Client: My starting design is a 71-residue minibinder against a CULLIN-2 domain-containing protein from Favolaschia claudopus.

Target: MAEELWRTDLEPTVAGILTGNEPLTFAAHAAVYSKIFNYVAEGKAKGSSEESQAQIYTQVQTFLDEHTKRIASAAPTSDDGELATYYDTEWDRFSSGAAVLHRLLNYLNRHYVFRKRAEGHLNIVTIRNLALGSWRENVFEPLSPRLEKASPNQEQVESIRNRLNSEELLDDKFKEMRITSPQPA

Starting design: MKKISKSNVKFIKELIKAGATVDFLEKVFKKFPNLEDEFDDFIENGGEKYEVNEDLTEEQQEFMEELKKSQ

A model of the two together, with the target as the first chain:
């Protein structure tokens, strides 16, 4: 059920976003959002809406994990200048796709992530932060020794590190700004 | 649909109808910061089933014209 929703309705769009090959229309965005909303609504009638959202979240996490590992495995193996160019090109593509994905799956941010974090489950993060974490773990960290060791431009490697850390700080700031919304009594 | 203005509902419908891309939406949400949540609320409250008899604001019409030029 969640697996069929993922395979049939979600995964092709998520993959297309992250590869950057085709712009997502607003209509397609609305259709995907609606399918997630309707799926979770069906689960709510059965008392399983949180489980339905957790399943979709895990499928996204698994996809991001596998996708970023594929990026790392395709990295040039023998030419360090080529590696630096590859990293920057793939980062630009991935980070742009992550922003689009965050908005596409905002139902999860609004209802699952927000609630889980309010309940103290801080390991559950927004879709954008989930993507950034997968990149940091599966691409940046494994490749960083090679980027540092043979770097023709050590300022480039430090710049990449600073950009990655800056994105994390910005996400924390956005989260803080959202928390200032009025709380229900 | 308690929290969505009628002109914003009209704007959302026109953006969908015109085939706007998500890249264009980034500009729209930057100019209209409440619209991101209002779009999600629009979908969650029945979406296209809403009937609105409202004109676009001048700013919204400017974005629709910009969209047409980009296509």
């Amino acid at each position: 059920m969640a697996e069929e929703l993922w395979r049939t309705d979600l995964e092709p769009t998520v993959a297309g976003i992250l590869t950057g090959n085709e712009p997502l229309t607003f209509a397609a965005h609305a259709a995907v959002y609606s399918k997630i909303f309707n799926y979770v609504a069906e689960g709510k009638a059965k008392g399983s809406s949180e489980e339905s959202q957790a399943q979709i979240y895990t499928q996204v996490q698994t996809f991001l994990d596998e996708h970023t590992k594929r990026i790392a495995s395709a990295a040039p193996t023998s030419d360090d200048g080529e590696l630096a160019t590859y990293y920057d090109t793939e980062w630009d593509r991935f980070s742009s796709g992550a922003a689009v994905l965050h908005r596409l799956l905002n139902y999860l941010n609004r209802h699952y992530v927000f609630r889980k974090r309010a309940e103290g489950h801080l390991n559950i993060v927004t879709i954008r932060n989930l993507a950034l974490g997968s990149w940091r773990e599966n691409v940046f960290e494994p490749l960083s020794p090679r980027l540092e060791k043979a770097s023709p431009n050590q300022e480039q490697v430090e710049s990449i590190r600073n950009r990655l850390n800056s994105e994390e700080l910005l996400d924390d700031k956005f989260k803080e700004m959202r928390i200032t919304s009025p709380q229900p009594a | 649909m308690k929290k969505i203005s009628k002109s914003n509902v009209k704007f959302i419908k026109e953006l969908i109808k015109a085939g706007a891309t998500v890249d264009f939406l980034e500009k729209v949400f930057k100019k209209f910061p409440n619209l991101e949540d209002e779009f999600d609320d629009f979908i969650e409250n029945g979406g296209e089933k809403y009937e609105v008899n409202e004109d676009l604001t001048e700013e919204q019409q400017e974005f629709m014209e910009e969209l047409k030029k980009s296509q």

How does it sit?

Consultant: Every structure and outcome here is computed, not measured. The binder's L15, I16, L25 and F39 gather around target F26, while its A20 and V22 form backbone hydrogen bonds with target F26 and L24. Its third helix lies along target A30, Y33 and S34, and offers acidic side chains to target R103 and R110.

Client: Take L to K at position 15, in the first helix, where leucine rests on target F26.

Consultant: The mutant is predicted to bind far more weakly, and it cannot be placed reliably on the target. A charge is probably poorly tolerated in the nonpolar cluster around that ring.

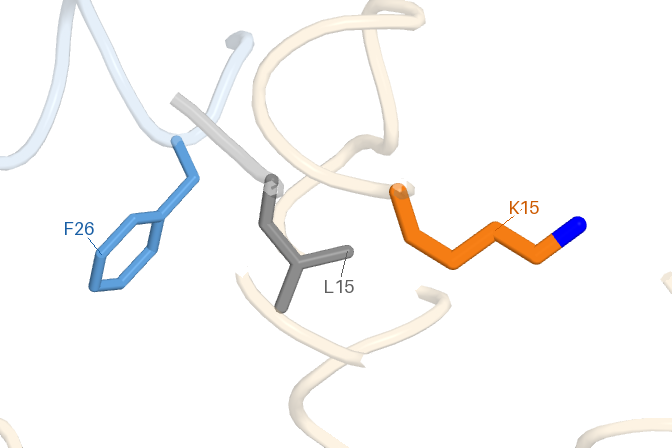
L to K at position 15 beside target F26, with the old side chain gray, the new one orange and the target blue. Throughout, dashed lines are the polar contacts of just the one model drawn; a bond that most other predictions lack is treated as absent in the text.

Client: What about D to E at position 40, in the third helix? The aspartate touches target Y33, hydrogen-bonds to N106 and forms a salt bridge with R110.

Consultant: Predicted affinity is higher, and this becomes the working design. Glutamate keeps those interactions and also packs against target N106, while binder E26 gains a salt bridge to target R103. The extra methylene may let the acid reach its partners more comfortably.

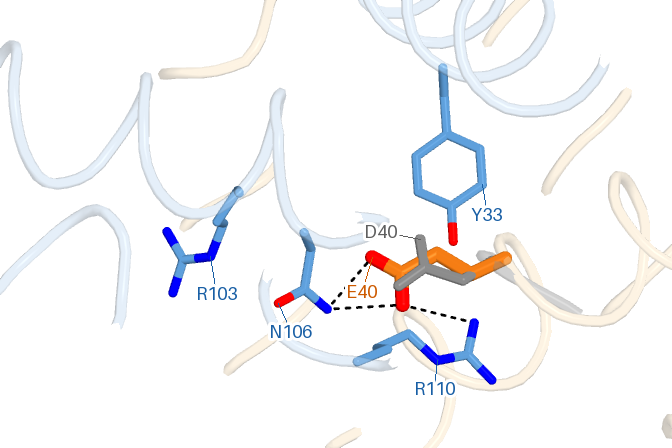
D to E at position 40, with target Y33, R103, N106 and R110.

Client: And G to N at position 19? This loop glycine only grazes target T25.

Consultant: The calculation disfavors it, so glycine stays. Asparagine hydrogen-bonds to target T25 and the backbone of A27, but binder I12 loses contact with target F26. The new bonds may not repay the cost of fitting a side chain into this loop.

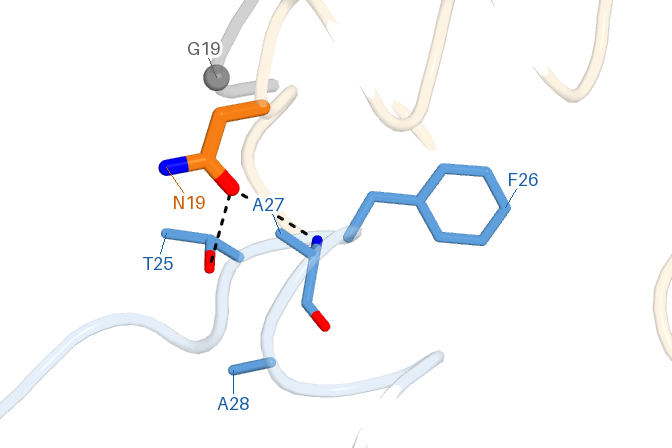
G to N at position 19, with target T25, F26, A27 and A28.

Client: How does L to M at position 25 fare? That leucine, in the second helix, lies against target F26.

Consultant: It is superior by the score and joins E40 in the working design. Methionine still meets target F26, which gains contact with binder F29 and loses it with binder L15. A flexible, unbranched chain plausibly lets the cluster settle better around the ring.

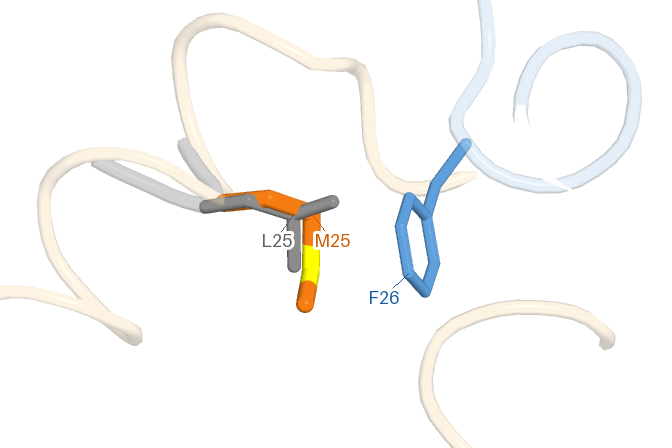
L to M at position 25, with target F26.

Client: With methionine in place, what does G to N at position 19 do? The glycine now has no lasting target contact.

Consultant: Here it is predicted to be neutral, and is not kept. Asparagine makes the same hydrogen bonds as before. Binder L15 and I16 pick up target F26 and A30 respectively, while binder V22 loses target H29. In neither setting do the added bonds bring an advantage.

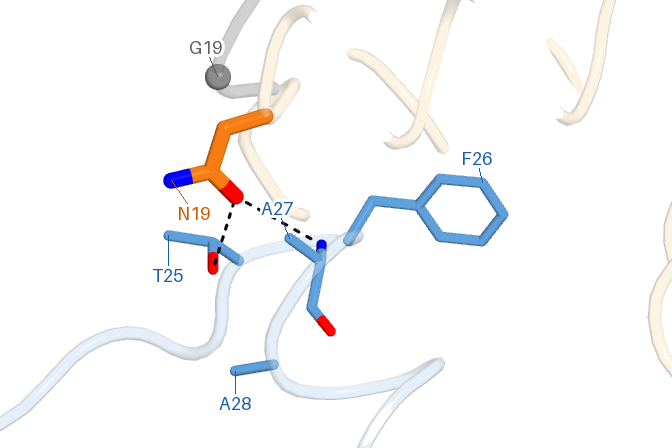
G to N at position 19, with target T25, F26, A27 and A28.

Client: Consider I to L at position 16, where the first helix meets target F26 and A27.

Consultant: Predicted affinity is about the same, so isoleucine remains. Leucine touches the same residues, suggesting that either branching pattern can cover this nonpolar patch.

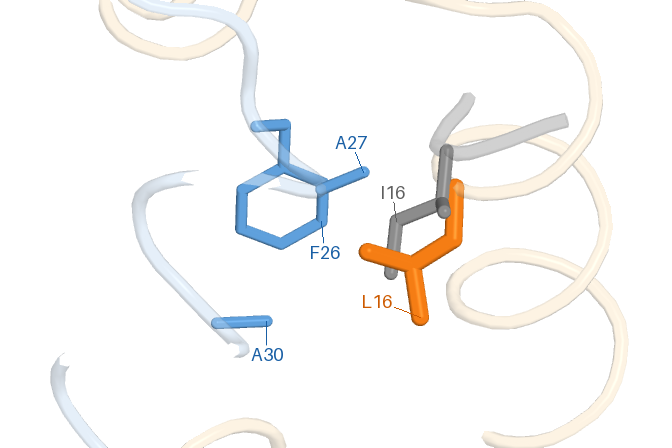
I to L at position 16, with target F26, A27 and A30.

Client: What of F to Y at position 39? This third-helix ring sits against target F26, H29 and A30.

Consultant: The mutation is predicted to be strongly deleterious. Tyrosine has the same neighbors, so the contacts alone do not explain it. Its hydroxyl may be buried without a hydrogen-bonding partner.

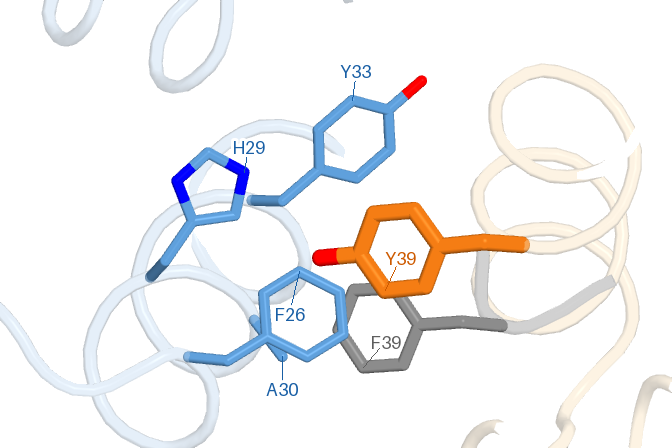
F to Y at position 39, with target F26, H29, A30 and Y33.

Client: And F to E at position 63, in the fourth helix, where phenylalanine has no regular contact with the target?

Consultant: The calculation has no real preference, and the working design is unchanged. Glutamate does not engage the target either, which probably explains why so different a residue is tolerated.

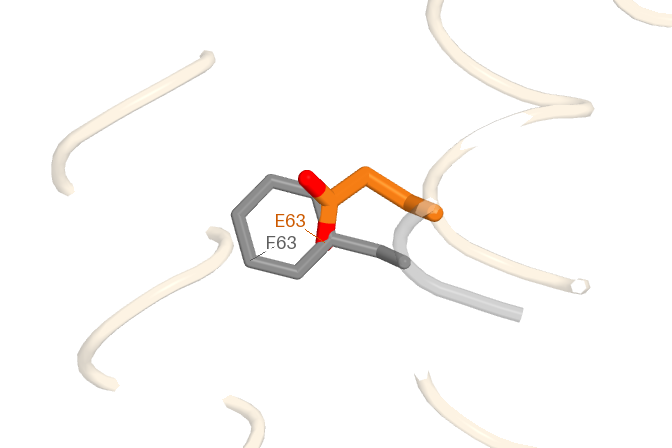
F to E at position 63, with no target residue near enough to draw.

Client: Back at the ring that touches target F26, H29 and A30, what about F to L at position 39?

Consultant: This mutant is predicted to bind more weakly. Leucine keeps target F26 but loses H29 and A30. It is nonpolar, but apparently too small to fill the space.

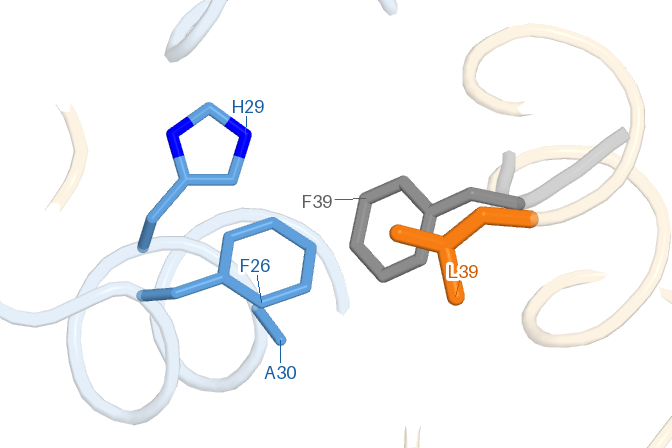
F to L at position 39, with target F26, H29 and A30.

Client: What happens with K to R at position 30? The lysine, in the second helix, has no stable partner on the target.

Consultant: The two are about level by the score, so lysine stays. Arginine keeps the positive charge and likewise finds no partner, presumably leaving the interface as it is.

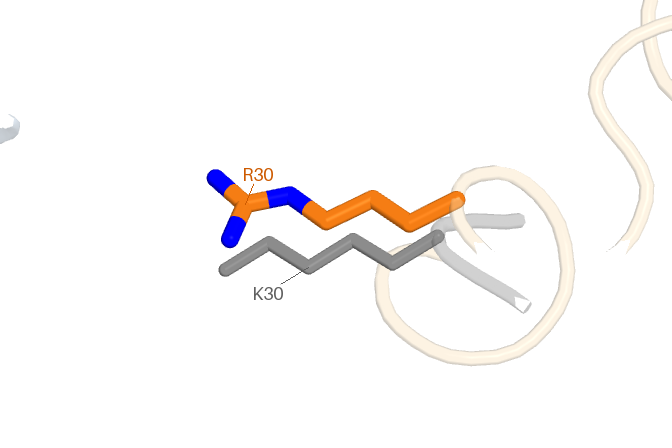
K to R at position 30, with no target residue near enough to draw.

Client: In the same helix, how about D to N at position 23? The aspartate just brushes target V100.

Consultant: It is predicted to be neutral and is not adopted. Asparagine makes no consistent target contact, and the negative charge seems dispensable here.

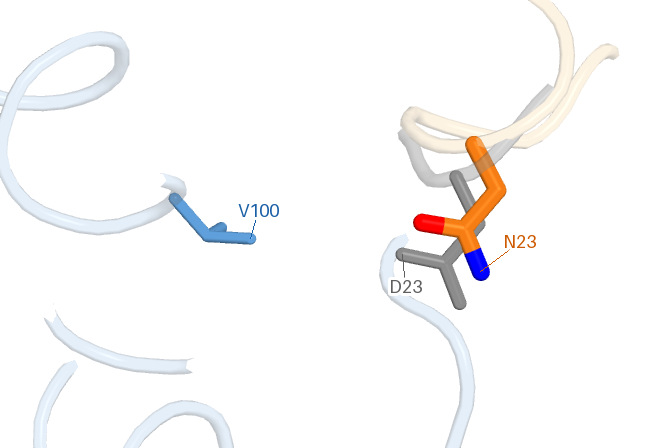
D to N at position 23, with target V100.

Client: Take I to N at position 43, in the third helix. The isoleucine leans on target Y33 and S34.

Consultant: Predicted affinity is much lower. Asparagine touches target A30 and Y33 and forms a backbone hydrogen bond with S34. Among other shifts, binder E44 loses its hydrogen bond to target H111, and binder V22 leaves target H29. A polar amide is probably a poor replacement for hydrocarbon against the tyrosine ring.

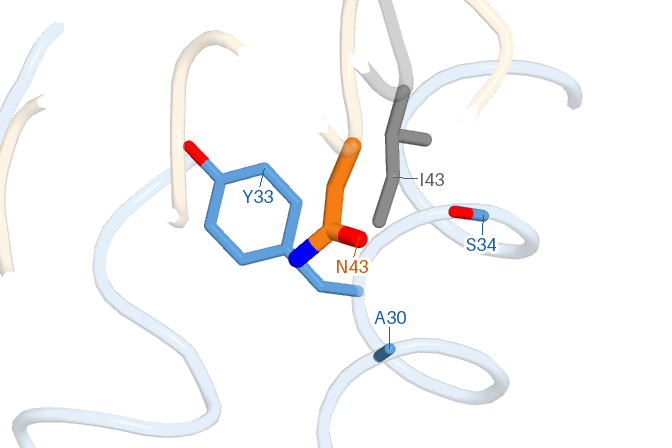
I to N at position 43, with target A30, Y33 and S34.

Client: What about D to Q at position 41, where the third helix has a salt bridge to target R110?

Consultant: The mutant is predicted to bind about as tightly, and aspartate is retained. Glutamine only skims target R110, binder E40 stops packing against that arginine, and binder E44 loses its hydrogen bond to target H111. The bridge may be expendable because binder E40 and E44 still pair with the arginine's charge.

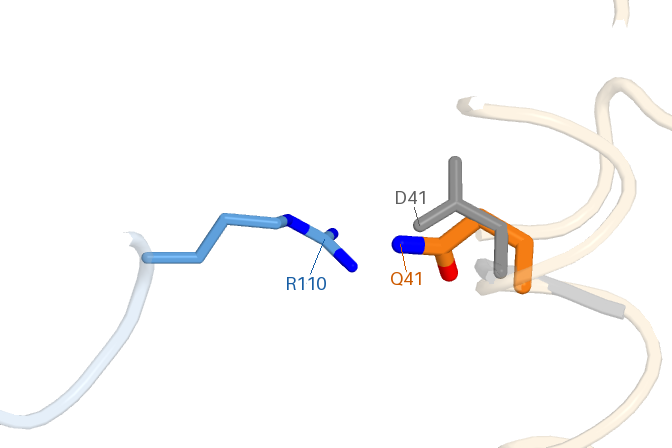
D to Q at position 41, with target R110.

Client: And E to R at position 44, farther along that helix? The glutamate hydrogen-bonds to target Y33 and H111, contacts F37 and Y107, and forms a salt bridge with R110.

Consultant: That is inferior by the score. Arginine keeps only target F37. Binder E40 trades target N106 for Y107 and H111, and binder D41 loses its salt bridge. A positive charge near target R110 likely unsettles the whole polar network.

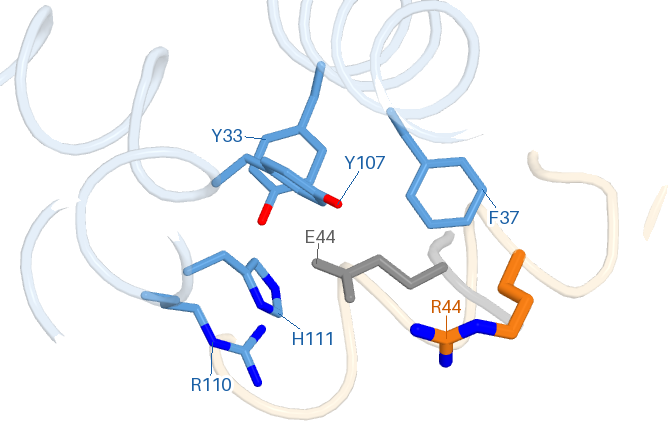
E to R at position 44, with target Y33, F37, Y107, R110 and H111.

Client: How does E to R at position 26 fare? In the working design, this second-helix glutamate only lightly touches target A99, V100 and R103.

Consultant: It is heavily disfavored by the calculation, and no dependable bound arrangement emerges. Repulsion from target R103 is a plausible cause, since charge can matter even where direct contact is slight.

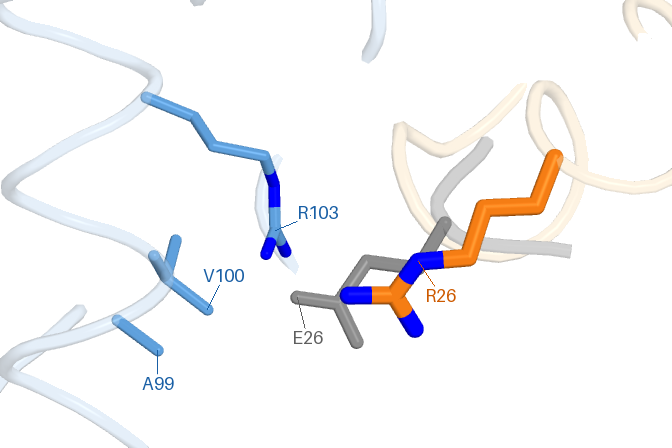
E to R at position 26, with target A99, V100 and R103.

Client: Consider V to L at position 22, in the second helix. Valine shares a backbone hydrogen bond with target L24 and nestles against L24, H29 and V100.

Consultant: Predicted affinity hardly changes, so valine stays. Leucine keeps the backbone bond and exchanges target V100 for T25 and F26, while binder L15 regains target F26. The gains and losses may simply cancel.

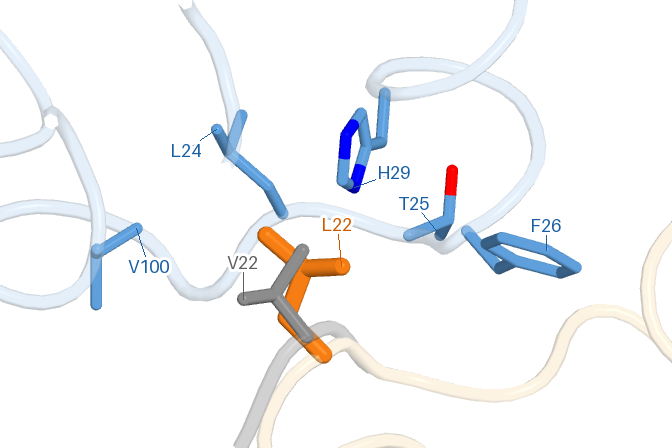
V to L at position 22, with target L24, T25, F26, H29 and V100.

Client: What about F to I at position 29, where a second-helix ring meets target F26?

Consultant: The mutant is far inferior by the score. Isoleucine makes no sustained target contact, and binder V22 loses target H29, although binder L15 returns to target F26. The shorter, branched side chain probably cannot reach where the ring does.

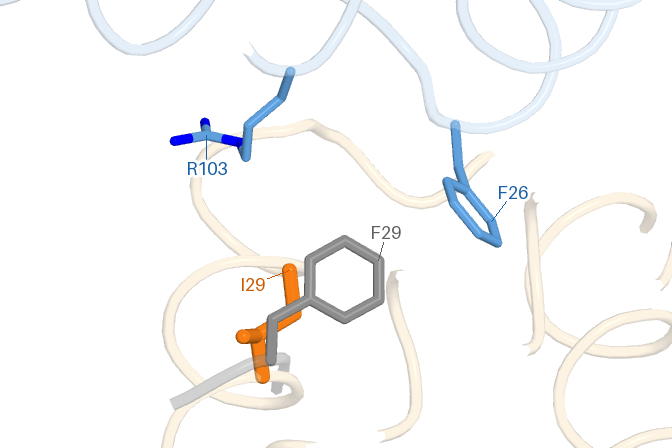
F to I at position 29, with target F26 and R103.

Client: Which design comes out best overall?

Consultant: The one carrying D to E at position 40 and L to M at position 25. It is predicted to bind far more tightly than the start, and its interface is modelled with confidence.

Final design: MKKISKSNVKFIKELIKAGATVDFMEKVFKKFPNLEDEFEDFIENGGEKYEVNEDLTEEQQEFMEELKKSQ

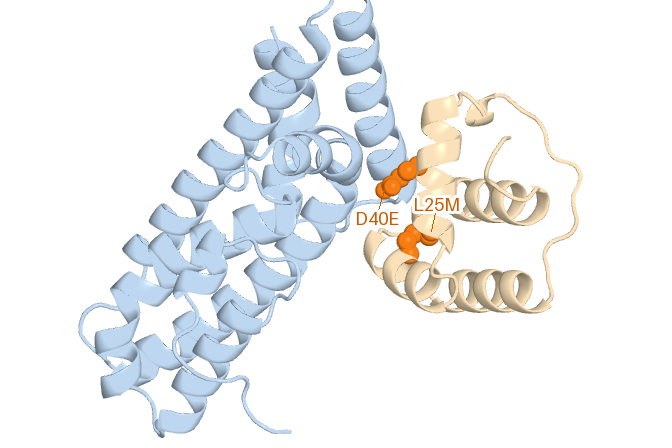
The final complex, with the target pale blue, the binder pale orange and the changed side chains, M25 and E40, as orange spheres.

Client: So what does this target want from a binder?

Consultant: The predictions favor a nonpolar pocket around target F26, built from binder I12, I16, M25, F29 and F39, beside backbone hydrogen bonds from binder A20 and V22. They prefer methionine to leucine at position 25, phenylalanine at 29 and 39, and isoleucine at 43 against target Y33. Leucine is tolerated at 16 and 22.

They also favor acids facing the target's arginines: binder E40 and E44 at target R110, and binder E36 at target R103, though no mutant tests position 36. Binder D41 appears less important, and the mutations at 23, 30 and 63 make little difference.

The calculations argue against positive charge at binder positions 15, 26 and 44, a hydroxyl on the ring at 39, smaller aliphatic side chains at 29 or 39, and a polar amide at 43. Asparagine at 19 adds hydrogen bonds but no predicted benefit.